The target is acyl carrier protein from Bacillota.

Target sequence: MTTFERVKNIIVDSLSCDADQVTLEANLKEDLDADSLEAVELIMAIEDEFGIEIPDEVSTTISTVQQIVDYIDQNA

Starting antibody Fv (H: heavy, L: light, each numbered sequentially; target residues take no prefix): VH: EVQLQQSGAELVKPGASVKLSCKASGYTFTSYGMHWVKQRPGRGLEWIGRIYPQLDEAKYNLKFKSKATLTVDKPSSTAYMQLSSLTSEDSAVYYCARGGPLPLSGMQYWGQGTTLTVSS VL: QAVVTQESALTTSPGETVTLTCRSSTGAVTIINYANWVQEKPRHLFTGLIGGKGNRVPGVPARFSGSLIGNKAALTITGAQTEDEAIYFCALRYRSVWVFGGGTKLTVL

This is the structural model for those sequences.
Amino acid sequence: MTTFERVKNIIVDSLSCDADQVTLEANLKEDLDADSLEAVELIMAIEDEFGIEIPDEVSTTISTVQQIVDYIDQNA
Amino acid sequence: EVQLQQSGAELVKPGASVKLSCKASGYTFTSYGMHWVKQRPGRGLEWIGRIYPQLDEAKYNLKFKSKATLTVDKPSSTAYMQLSSLTSEDSAVYYCARGGPLPLSGMQYWGQGTTLTVSS
Amino acid sequence: QAVVTQESALTTSPGETVTLTCRSSTGAVTIINYANWVQEKPRHLFTGLIGGKGNRVPGVPARFSGSLIGNKAALTITGAQTEDEAIYFCALRYRSVWVFGGGTKLTVL
Repeated sequence: MTTFERVKNIIVDSLSCDADQVTLEANLKEDLDADSLEAVELIMAIEDEFGIEIPDEVSTTISTVQQIVDYIDQNA
Repeated sequence: EVQLQQSGAELVKPGASVKLSCKASGYTFTSYGMHWVKQRPGRGLEWIGRIYPQLDEAKYNLKFKSKATLTVDKPSSTAYMQLSSLTSEDSAVYYCARGGPLPLSGMQYWGQGTTLTVSS
Repeated sequence: QAVVTQESALTTSPGETVTLTCRSSTGAVTIINYANWVQEKPRHLFTGLIGGKGNRVPGVPARFSGSLIGNKAALTITGAQTEDEAIYFCALRYRSVWVFGGGTKLTVL
């Protein structure tokens, strides 16, 4: 599975959103309806899946699915 | 030990509003979400919503978004649920339940429930 | 609309192992999107048993365990006791809303 496909599965599970809403361009809060607590929970699930750490200063700048995928591809 | 003490039973008339309280003790109030649940005989349990006190952020079941308003008072470690425009459909037992620090942890510690009766 | 399905009733005996299941009409239960298990005893006494990722709520007896069986959540009581006679609800999250099952009445005879 691609990085995007793995990230999408986690987003669908964590936010309980429709799979077809999860595009690379999707904004976590505006398009996928994540609140601040749900975004933190999602970041933690990403860290667990990929065995990486996402520092707080990076995670606060992440707003789109593309940004998550890019971070993983650059740091995993 | 985690304890949630809910306010006493309410008997109210249709059209009124009521504010139910849930006083928390035994943990850091701002670190955990507080959920509210409705129980009616024959209707099972319905999740109303959750508030995270540190961020003052609430998430609602859409069914209850125009009915319920969740708030907190951090100094008293008390969560509130206001129910507006009451009808007989609002007669139920209402519970507060503390979750974990994250939404997917679910409802772990429950209050004793508050019985609301809406009667003309 | 999500429907969460549980067995309506189960009967067991003291010392036996019993497993309750919980299924969503809309998808599999996963380690991330895990069932919350709650016990209701008479006079509206609710106790959380299993929380996030199948972890036992602190203070809950070790005989209660949560697991995944296929696409379902499971609550297993290993060595059931008479005081375990109760109604057991699961709740699953769907579109940011927790949805409760109808509850399983467990009788311990």

All structures here are modelled, and every effect on binding is a computed judgement of the predicted interface rather than a measurement.

## Round 1

Problem: What do H:Y52D in CDR-H2 and L:I32W in CDR-L1 do to the starting design, our first incumbent?

Solution: The pair is predicted to impair binding severely. Originally H:Y52 rests against L37, and L:I32 against I10, D13 and S14. The variant has no reliable pose, so its contacts are unknown. Aspartate is probably a poor partner for a leucine on an acidic surface, though the bulky tryptophan may also contribute.

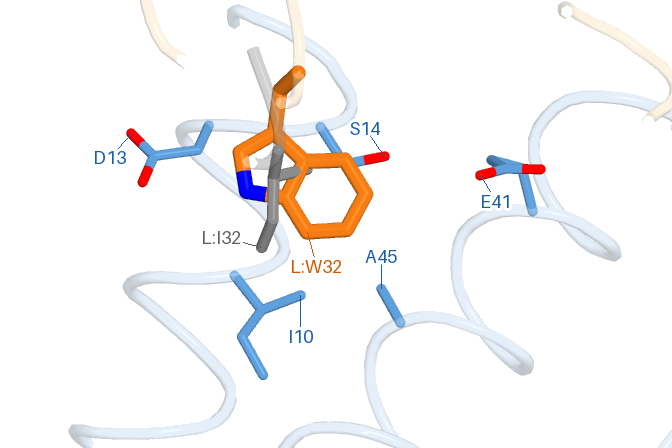
L:I32W near I10, D13 and S14, with the old side chain gray, the new one orange and target residues blue. Only one of the repeated predictions is pictured each time, with dashes for its possible hydrogen bonds; a bond that most other predictions lack is treated as absent in the text.

## Round 2

Problem: How does CDR-H3 respond to H:P103G with H:L104S?

Solution: The result is computed to be strongly unfavorable. In the incumbent, H:P103 lies against L37, E38 and E41, while H:L104 touches E41 and hydrogen-bonds to it through the backbone. The variant cannot be placed with confidence. Glycine removes the proline's contact surface and rigidity, which may loosen the loop.

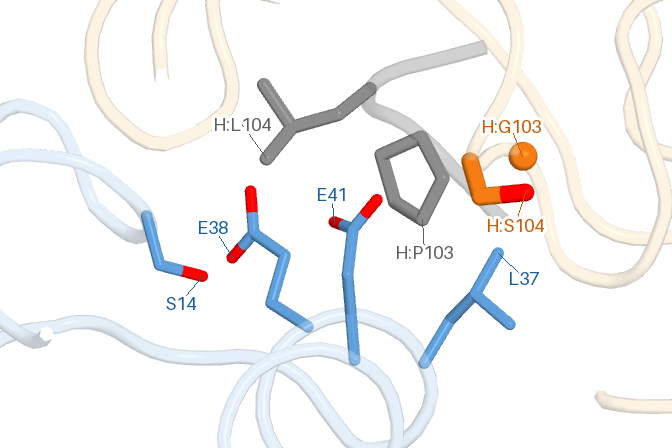
Overlay of H:P103G and H:L104S near L37, E38 and E41.

## Round 3

Problem: What follows from H:L55N in CDR-H2, L:I32Y in CDR-L1 and L:K53R in CDR-L2?

Solution: Together they are predicted to impair binding. Beforehand, H:L55 grazes S36 and L37, L:I32 meets I10, D13 and S14, and L:K53 forms a salt bridge with D48. The new pose is uncertain, and the old contacts offer no clear explanation.

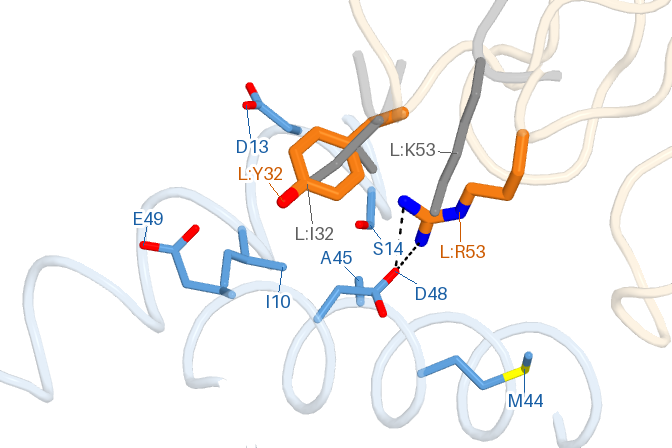
L:I32Y and L:K53R near I10, D13, A45 and D48.

## Round 4

Problem: What happens with H:P103I, H:L104K and L:I32H?

Solution: Predicted binding suffers badly. The edits replace the CDR-H3 residues covering L37, E38 and E41, along with the light-chain contact to I10, and no dependable pose emerges. Lysine might seem a natural partner for E41, but adding positive charge is not enough in this combination.

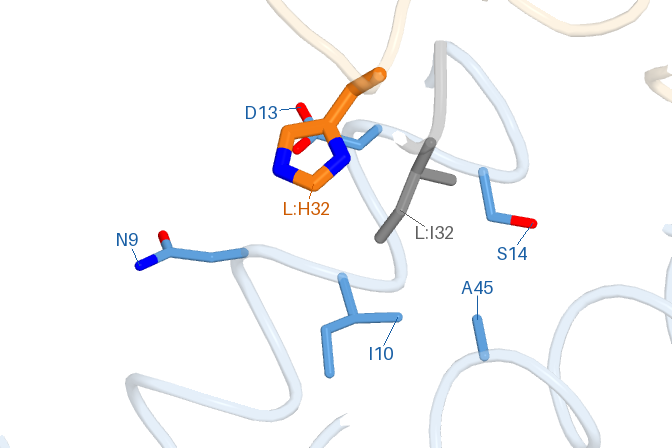
Overlay of L:I32H near I10, D13 and S14.

## Round 5

Problem: How does H:G33V in CDR-H1 fare alongside H:L104S?

Solution: This pair is computed to be strongly favorable and gives a new incumbent. H:V33 brushes L37, where glycine made no steady contact. H:S104 keeps the backbone hydrogen bond to E41 and trades leucine's packing for further hydrogen bonding, as suits a hydroxyl beside a carboxylate. Elsewhere, L:R95 gains contact with V12 and L15, while the L:K53 bridge to D48 and the L:R93 bond to S14 disappear.

Round 2 also contained H:L104S, so its effect may depend on proline remaining next door, or the gain may come from the valine.

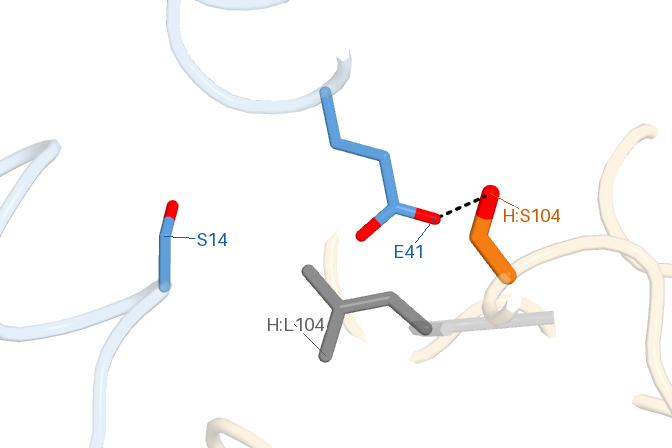
H:L104S near S14 and E41.

## Round 6

Problem: What is the effect of H:Y52I with L:R95Y in CDR-L3?

Solution: A large loss of binding is predicted. In the incumbent, L:R95 hydrogen-bonds to the backbone of V12, L15 and C17, and H:Y52 covers L37. The variant's placement is unresolved. Tyrosine probably cannot reproduce arginine's spread of hydrogen-bond donors, and isoleucine lacks the broad ring of H:Y52.

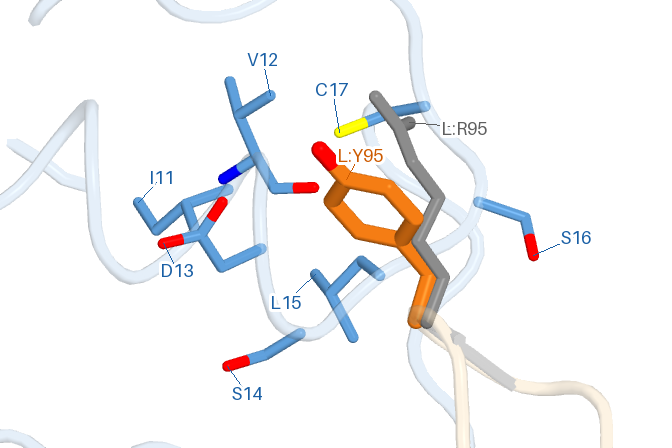
Overlay of L:R95Y near V12, L15, S16 and C17.

## Round 7

Problem: What comes of combining L:T30K in CDR-L1 with L:I32Y and L:K53R?

Solution: The set is predicted to improve binding and is carried forward. Isoleucine at L:32 touched only D13 in the incumbent, whereas tyrosine also reaches I10 and A45. L:R53 forms a salt bridge with D48, where lysine merely skimmed M44. L:N33 gains a hydrogen bond to D13, and L:R95 gives up its L15 contacts.

Neither residue at L:30 touches the target steadily, though lysine may complement its negative charge. The other two edits also appeared in round 3, so their value seems to depend on the surrounding sequence.

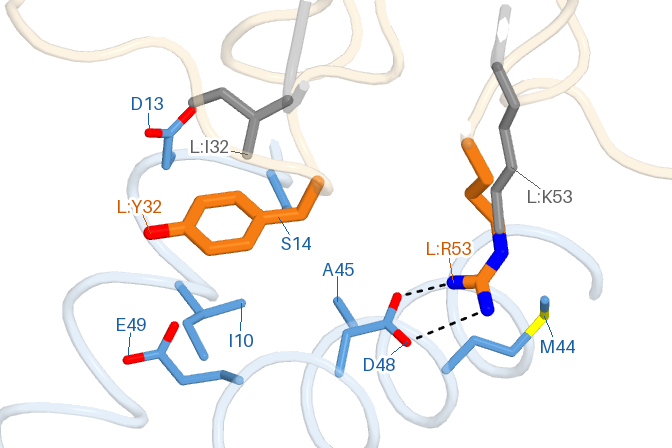
L:I32Y and L:K53R near I10, D13, A45 and D48.

## Round 8

Problem: What do H:P101Y and H:P103L in CDR-H3 do together with L:N55I in CDR-L2?

Solution: They are computed to be highly unfavorable. H:Y101 loses the proline's faint contact with L37, while H:L103 adds E38 to the existing contacts with L37 and E41. L:55 stays out of contact, and L:R93 switches its salt bridge from E41 to E38. These shifts hardly explain so large a loss, but removing both prolines may unsettle the loop.

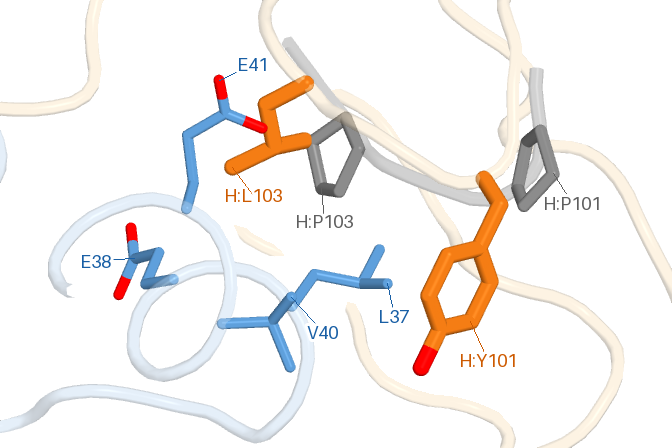
H:P103L and H:P101Y near L37, E38 and E41.

## Round 9

Problem: How do H:Y52F, H:P103L and L:Y34E in CDR-L1 compare with the incumbent?

Solution: They are predicted to impair binding greatly. Before the edits, H:Y52 and H:P103 both contact L37, and L:Y34 sits at the edge of E41 and A45. No trustworthy pose results. Glutamate near E41 could be repelled, although the other edits cannot be cleared.

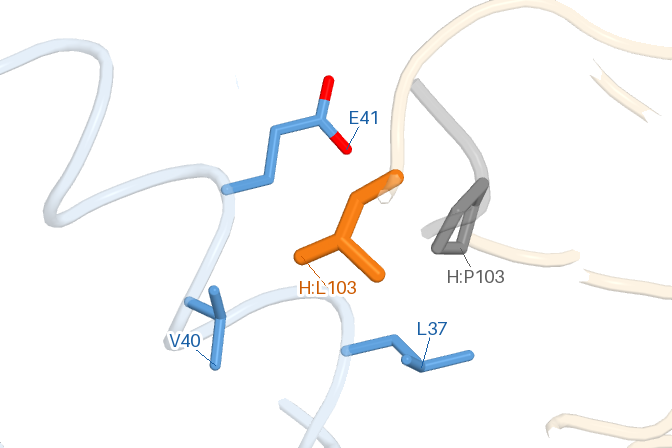
H:P103L near L37, V40 and E41.

## Round 10

Problem: What changes with H:V33L, H:L102T in CDR-H3 and L:I31V in CDR-L1?

Solution: The combination is computed to be unfavorable. H:L33 sits more firmly against L37 than valine did. However, H:T102 exchanges leucine's packing against V40, E41 and M44 for a hydrogen bond to E41, and L:V31 loses a marginal contact with D48. The hydrogen bond probably does not repay uncovering the nonpolar V40 and M44.

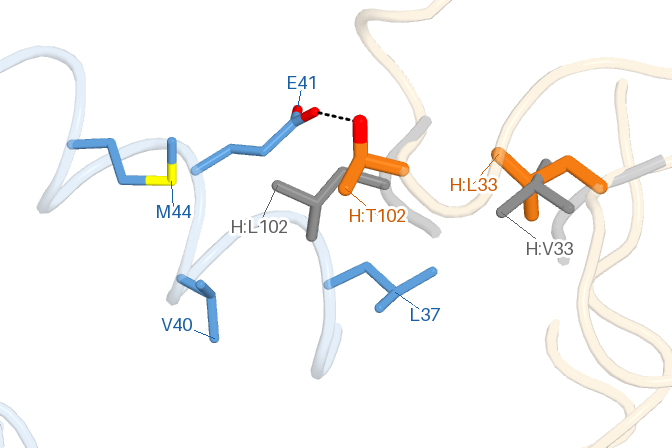
H:L102T and H:V33L near L37, V40, E41 and M44.

## Round 11

Problem: What if H:P101Y and H:P103L are made on their own?

Solution: Again, binding is predicted to fall sharply. H:Y101 makes no steady contact, while H:L103 covers L37, E38 and E41 and adds a backbone hydrogen bond to E41. Its neighbors H:L102 and H:S104 stop packing against E41. The loss in round 8 therefore does not require L:N55I, and altered loop shape remains a plausible cause.

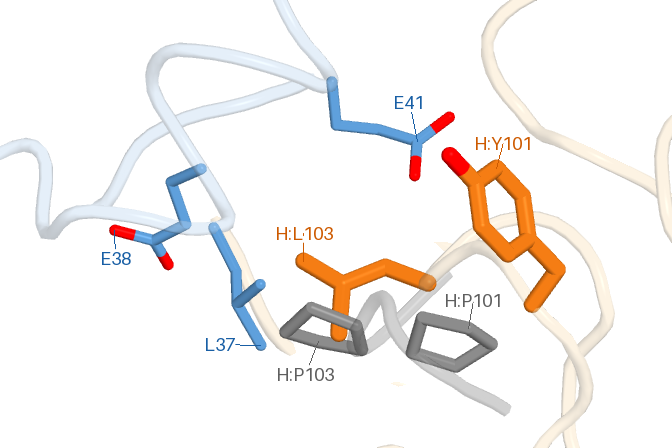
H:P103L and H:P101Y near L37, E38 and E41.

## Round 12

Problem: Where do H:R50L in CDR-H2, H:P101N and L:Y34L lead?

Solution: The computed effect is very unfavorable. The incumbent's H:R50 forms salt bridges with D35 and E38, whereas H:P101 and L:Y34 touch the target only lightly. The variant has no credible pose. Leucine cannot pair with carboxylates, making H:R50L a likely contributor, though a loop proline is lost too.

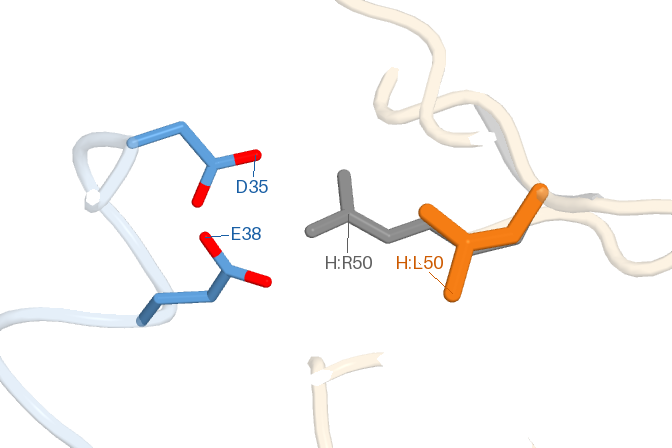
Overlay of H:R50L near D35 and E38.

## Round 13

Problem: What results from H:E57F in CDR-H2 with H:P103D and H:S104E?

Solution: These edits are predicted to impair binding heavily, and they leave the pose in doubt. H:E57 sits near the like-charged D35, but it also hydrogen-bonds to the side chain and backbone of S36, which phenylalanine's ring cannot do. The other edits put acids at positions facing E41, where repulsion is likely.

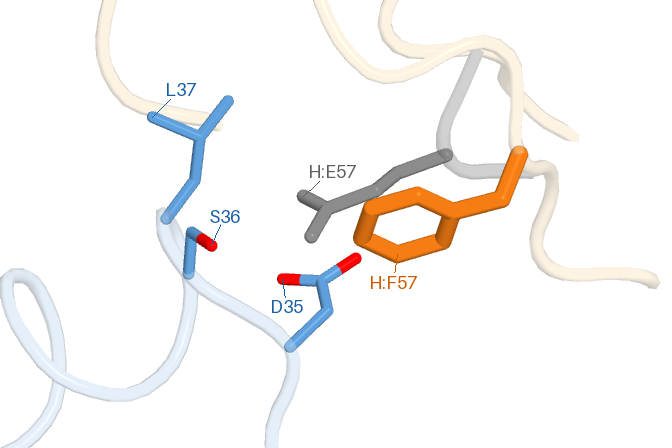
Overlay of H:E57F near D35, S36 and L37.

## Round 14

Problem: How does CDR-H2 take H:R50Y with H:Y52R?

Solution: The exchange is computed to be strongly unfavorable. H:Y50 offers a hydrogen bond to D35 in place of salt bridges to D35 and E38. H:R52 keeps contact with L37 and bonds to S36, but H:E57 loses its own bonds to S36. The relocated arginine seems to disturb that network without replacing the lost charge pairing.

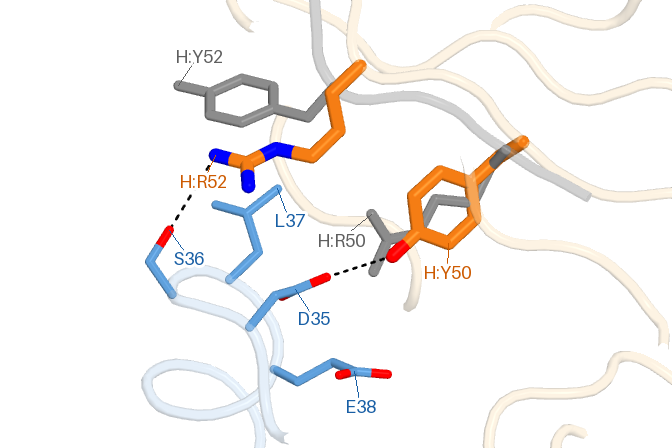
H:Y52R and H:R50Y near D35, S36, L37 and E38.

## Round 15

Problem: What is the outcome of H:L102D, H:S104Y and L:S96Y in CDR-L3?

Solution: Binding is predicted to be far weaker. In the incumbent, H:L102 covers V40, E41 and M44, H:S104 bonds to E41, and L:S96 bonds to E38 and the S14 backbone. The variant cannot be positioned reliably. Aspartate suits neither the nonpolar patch nor E41, and tyrosines may crowd the spaces the serines occupy.

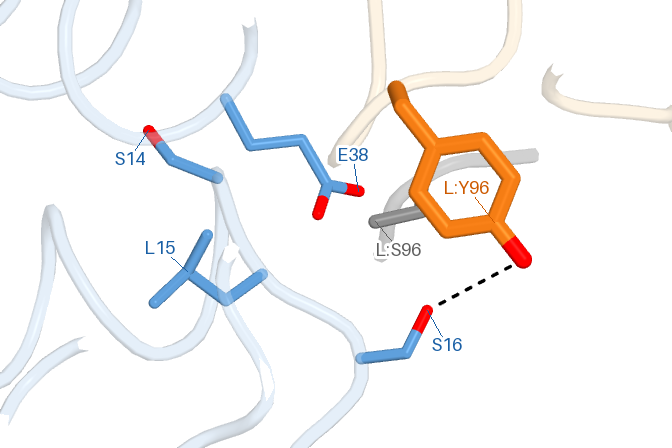
L:S96Y near S14, L15, S16 and E38.

## Round 16

Problem: What about H:V33A, H:P101S and L:Y34R?

Solution: This set is computed to be deeply unfavorable, with no well-defined pose. The original contacts are all slight: H:V33 and H:P101 with L37, and L:Y34 with E41 and A45. They do not account for the size of the loss, so these residues may instead help shape the binding loops.

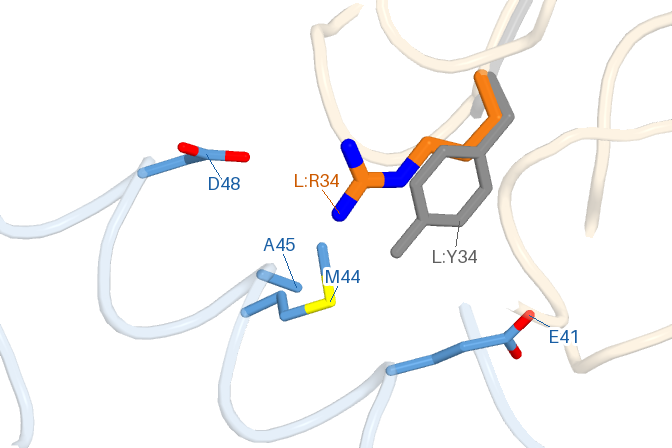
Overlay of L:Y34R near E41, M44, A45 and D48.

## Round 17

Problem: How do H:L55N, H:P103L and L:V97A in CDR-L3 perform?

Solution: The three are predicted to improve binding, and the variant becomes the incumbent. H:N55 hydrogen-bonds to S36, which leucine only grazed. H:L103 extends the proline's coverage of L37 and E41 to E38, while L:97 makes no steady contact before or after. L:Y32 now reaches E49 and L:Y34 engages A45, although H:R50 loses its bridge to E38 and H:S104 loosens its hold on E41.

H:P103L accompanied losses in rounds 8, 9 and 11, but here both H:P101 and L:Y34 are intact. H:L55N likewise appeared in round 3, so context seems to matter, and no single edit earns the credit.

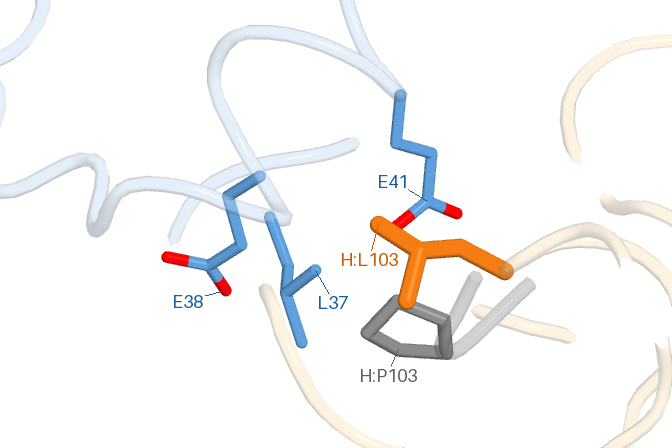
Overlay of H:P103L near L37, E38 and E41.

## Round 18

Problem: What happens when H:Y52R joins L:Y94M and L:S96Y in CDR-L3?

Solution: A steep decline in binding is predicted. L:M94 retains little of the tyrosine's contact with D13. L:Y96 spreads over S14, L15 and S16 and still bonds to E38, but serine's bonds to the S14 and S16 backbone give way to one with D13. H:R52 keeps L37 and bonds to S36, while H:N55 and H:E57 lose their bonds to it. This echo of round 14 suggests that arginine disrupts the S36 network.

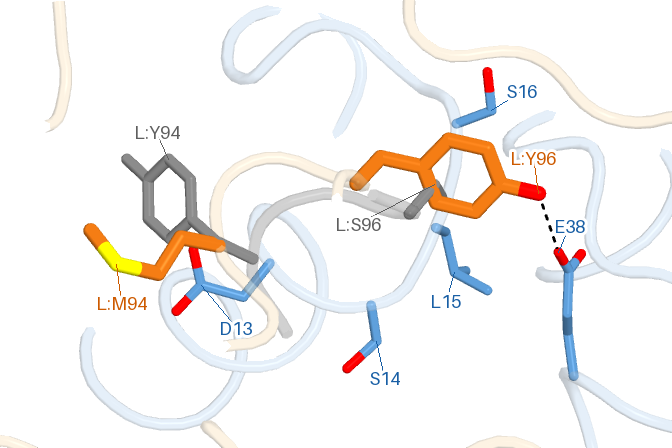
Overlay of L:S96Y and L:Y94M near D13, S14, S16 and E38.

## What the target wants

The best design is the incumbent from round 17, which has a confidently modelled interface and is predicted to bind far better than the start. It carries H:G33V, H:L55N, H:P103L, H:L104S, L:T30K, L:I32Y, L:K53R and L:V97A.

Final sequence: VH: EVQLQQSGAELVKPGASVKLSCKASGYTFTSYVMHWVKQRPGRGLEWIGRIYPQNDEAKYNLKFKSKATLTVDKPSSTAYMQLSSLTSEDSAVYYCARGGPLLSSGMQYWGQGTTLTVSS VL: QAVVTQESALTTSPGETVTLTCRSSTGAVKIYNYANWVQEKPRHLFTGLIGGRGNRVPGVPARFSGSLIGNKAALTITGAQTEDEAIYFCALRYRSAWVFGGGTKLTVL

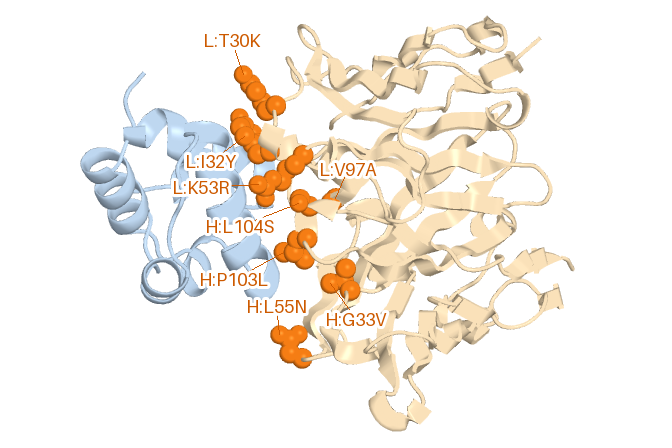
The whole final complex, with the target pale blue, the binder pale orange and side chains that differ from the start as orange spheres.

The predictions favor basic side chains placed directly against the target's acids: H:R50 at D35, H:K59 at D33 and E38, L:R93 at E38, and L:R53 at D48. They favor nonpolar cover for L37 from H:Y52 and H:L103, and for M44 from H:L102. Tyrosines suit the light chain, with L:Y32 spanning I10, D13, A45 and E49, L:Y34 meeting A45 and D48, and L:Y94 resting against D13.

Hydrogen-bonding residues complete the modelled interface. H:N55 and H:E57 hold S36, L:N33 holds D13, and L:R95 and L:S96 engage the backbone between V12 and C17. Valine at H:33, proline at H:101 and serine at H:104 are worth keeping despite having little final contact.

The predictions argue against new acids facing L37 or E41, polar replacements for H:L102, arginine at H:52, tyrosine at L:96, and removal of H:R50 or L:R95. Every round changes several residues, so these preferences are inferences from combinations.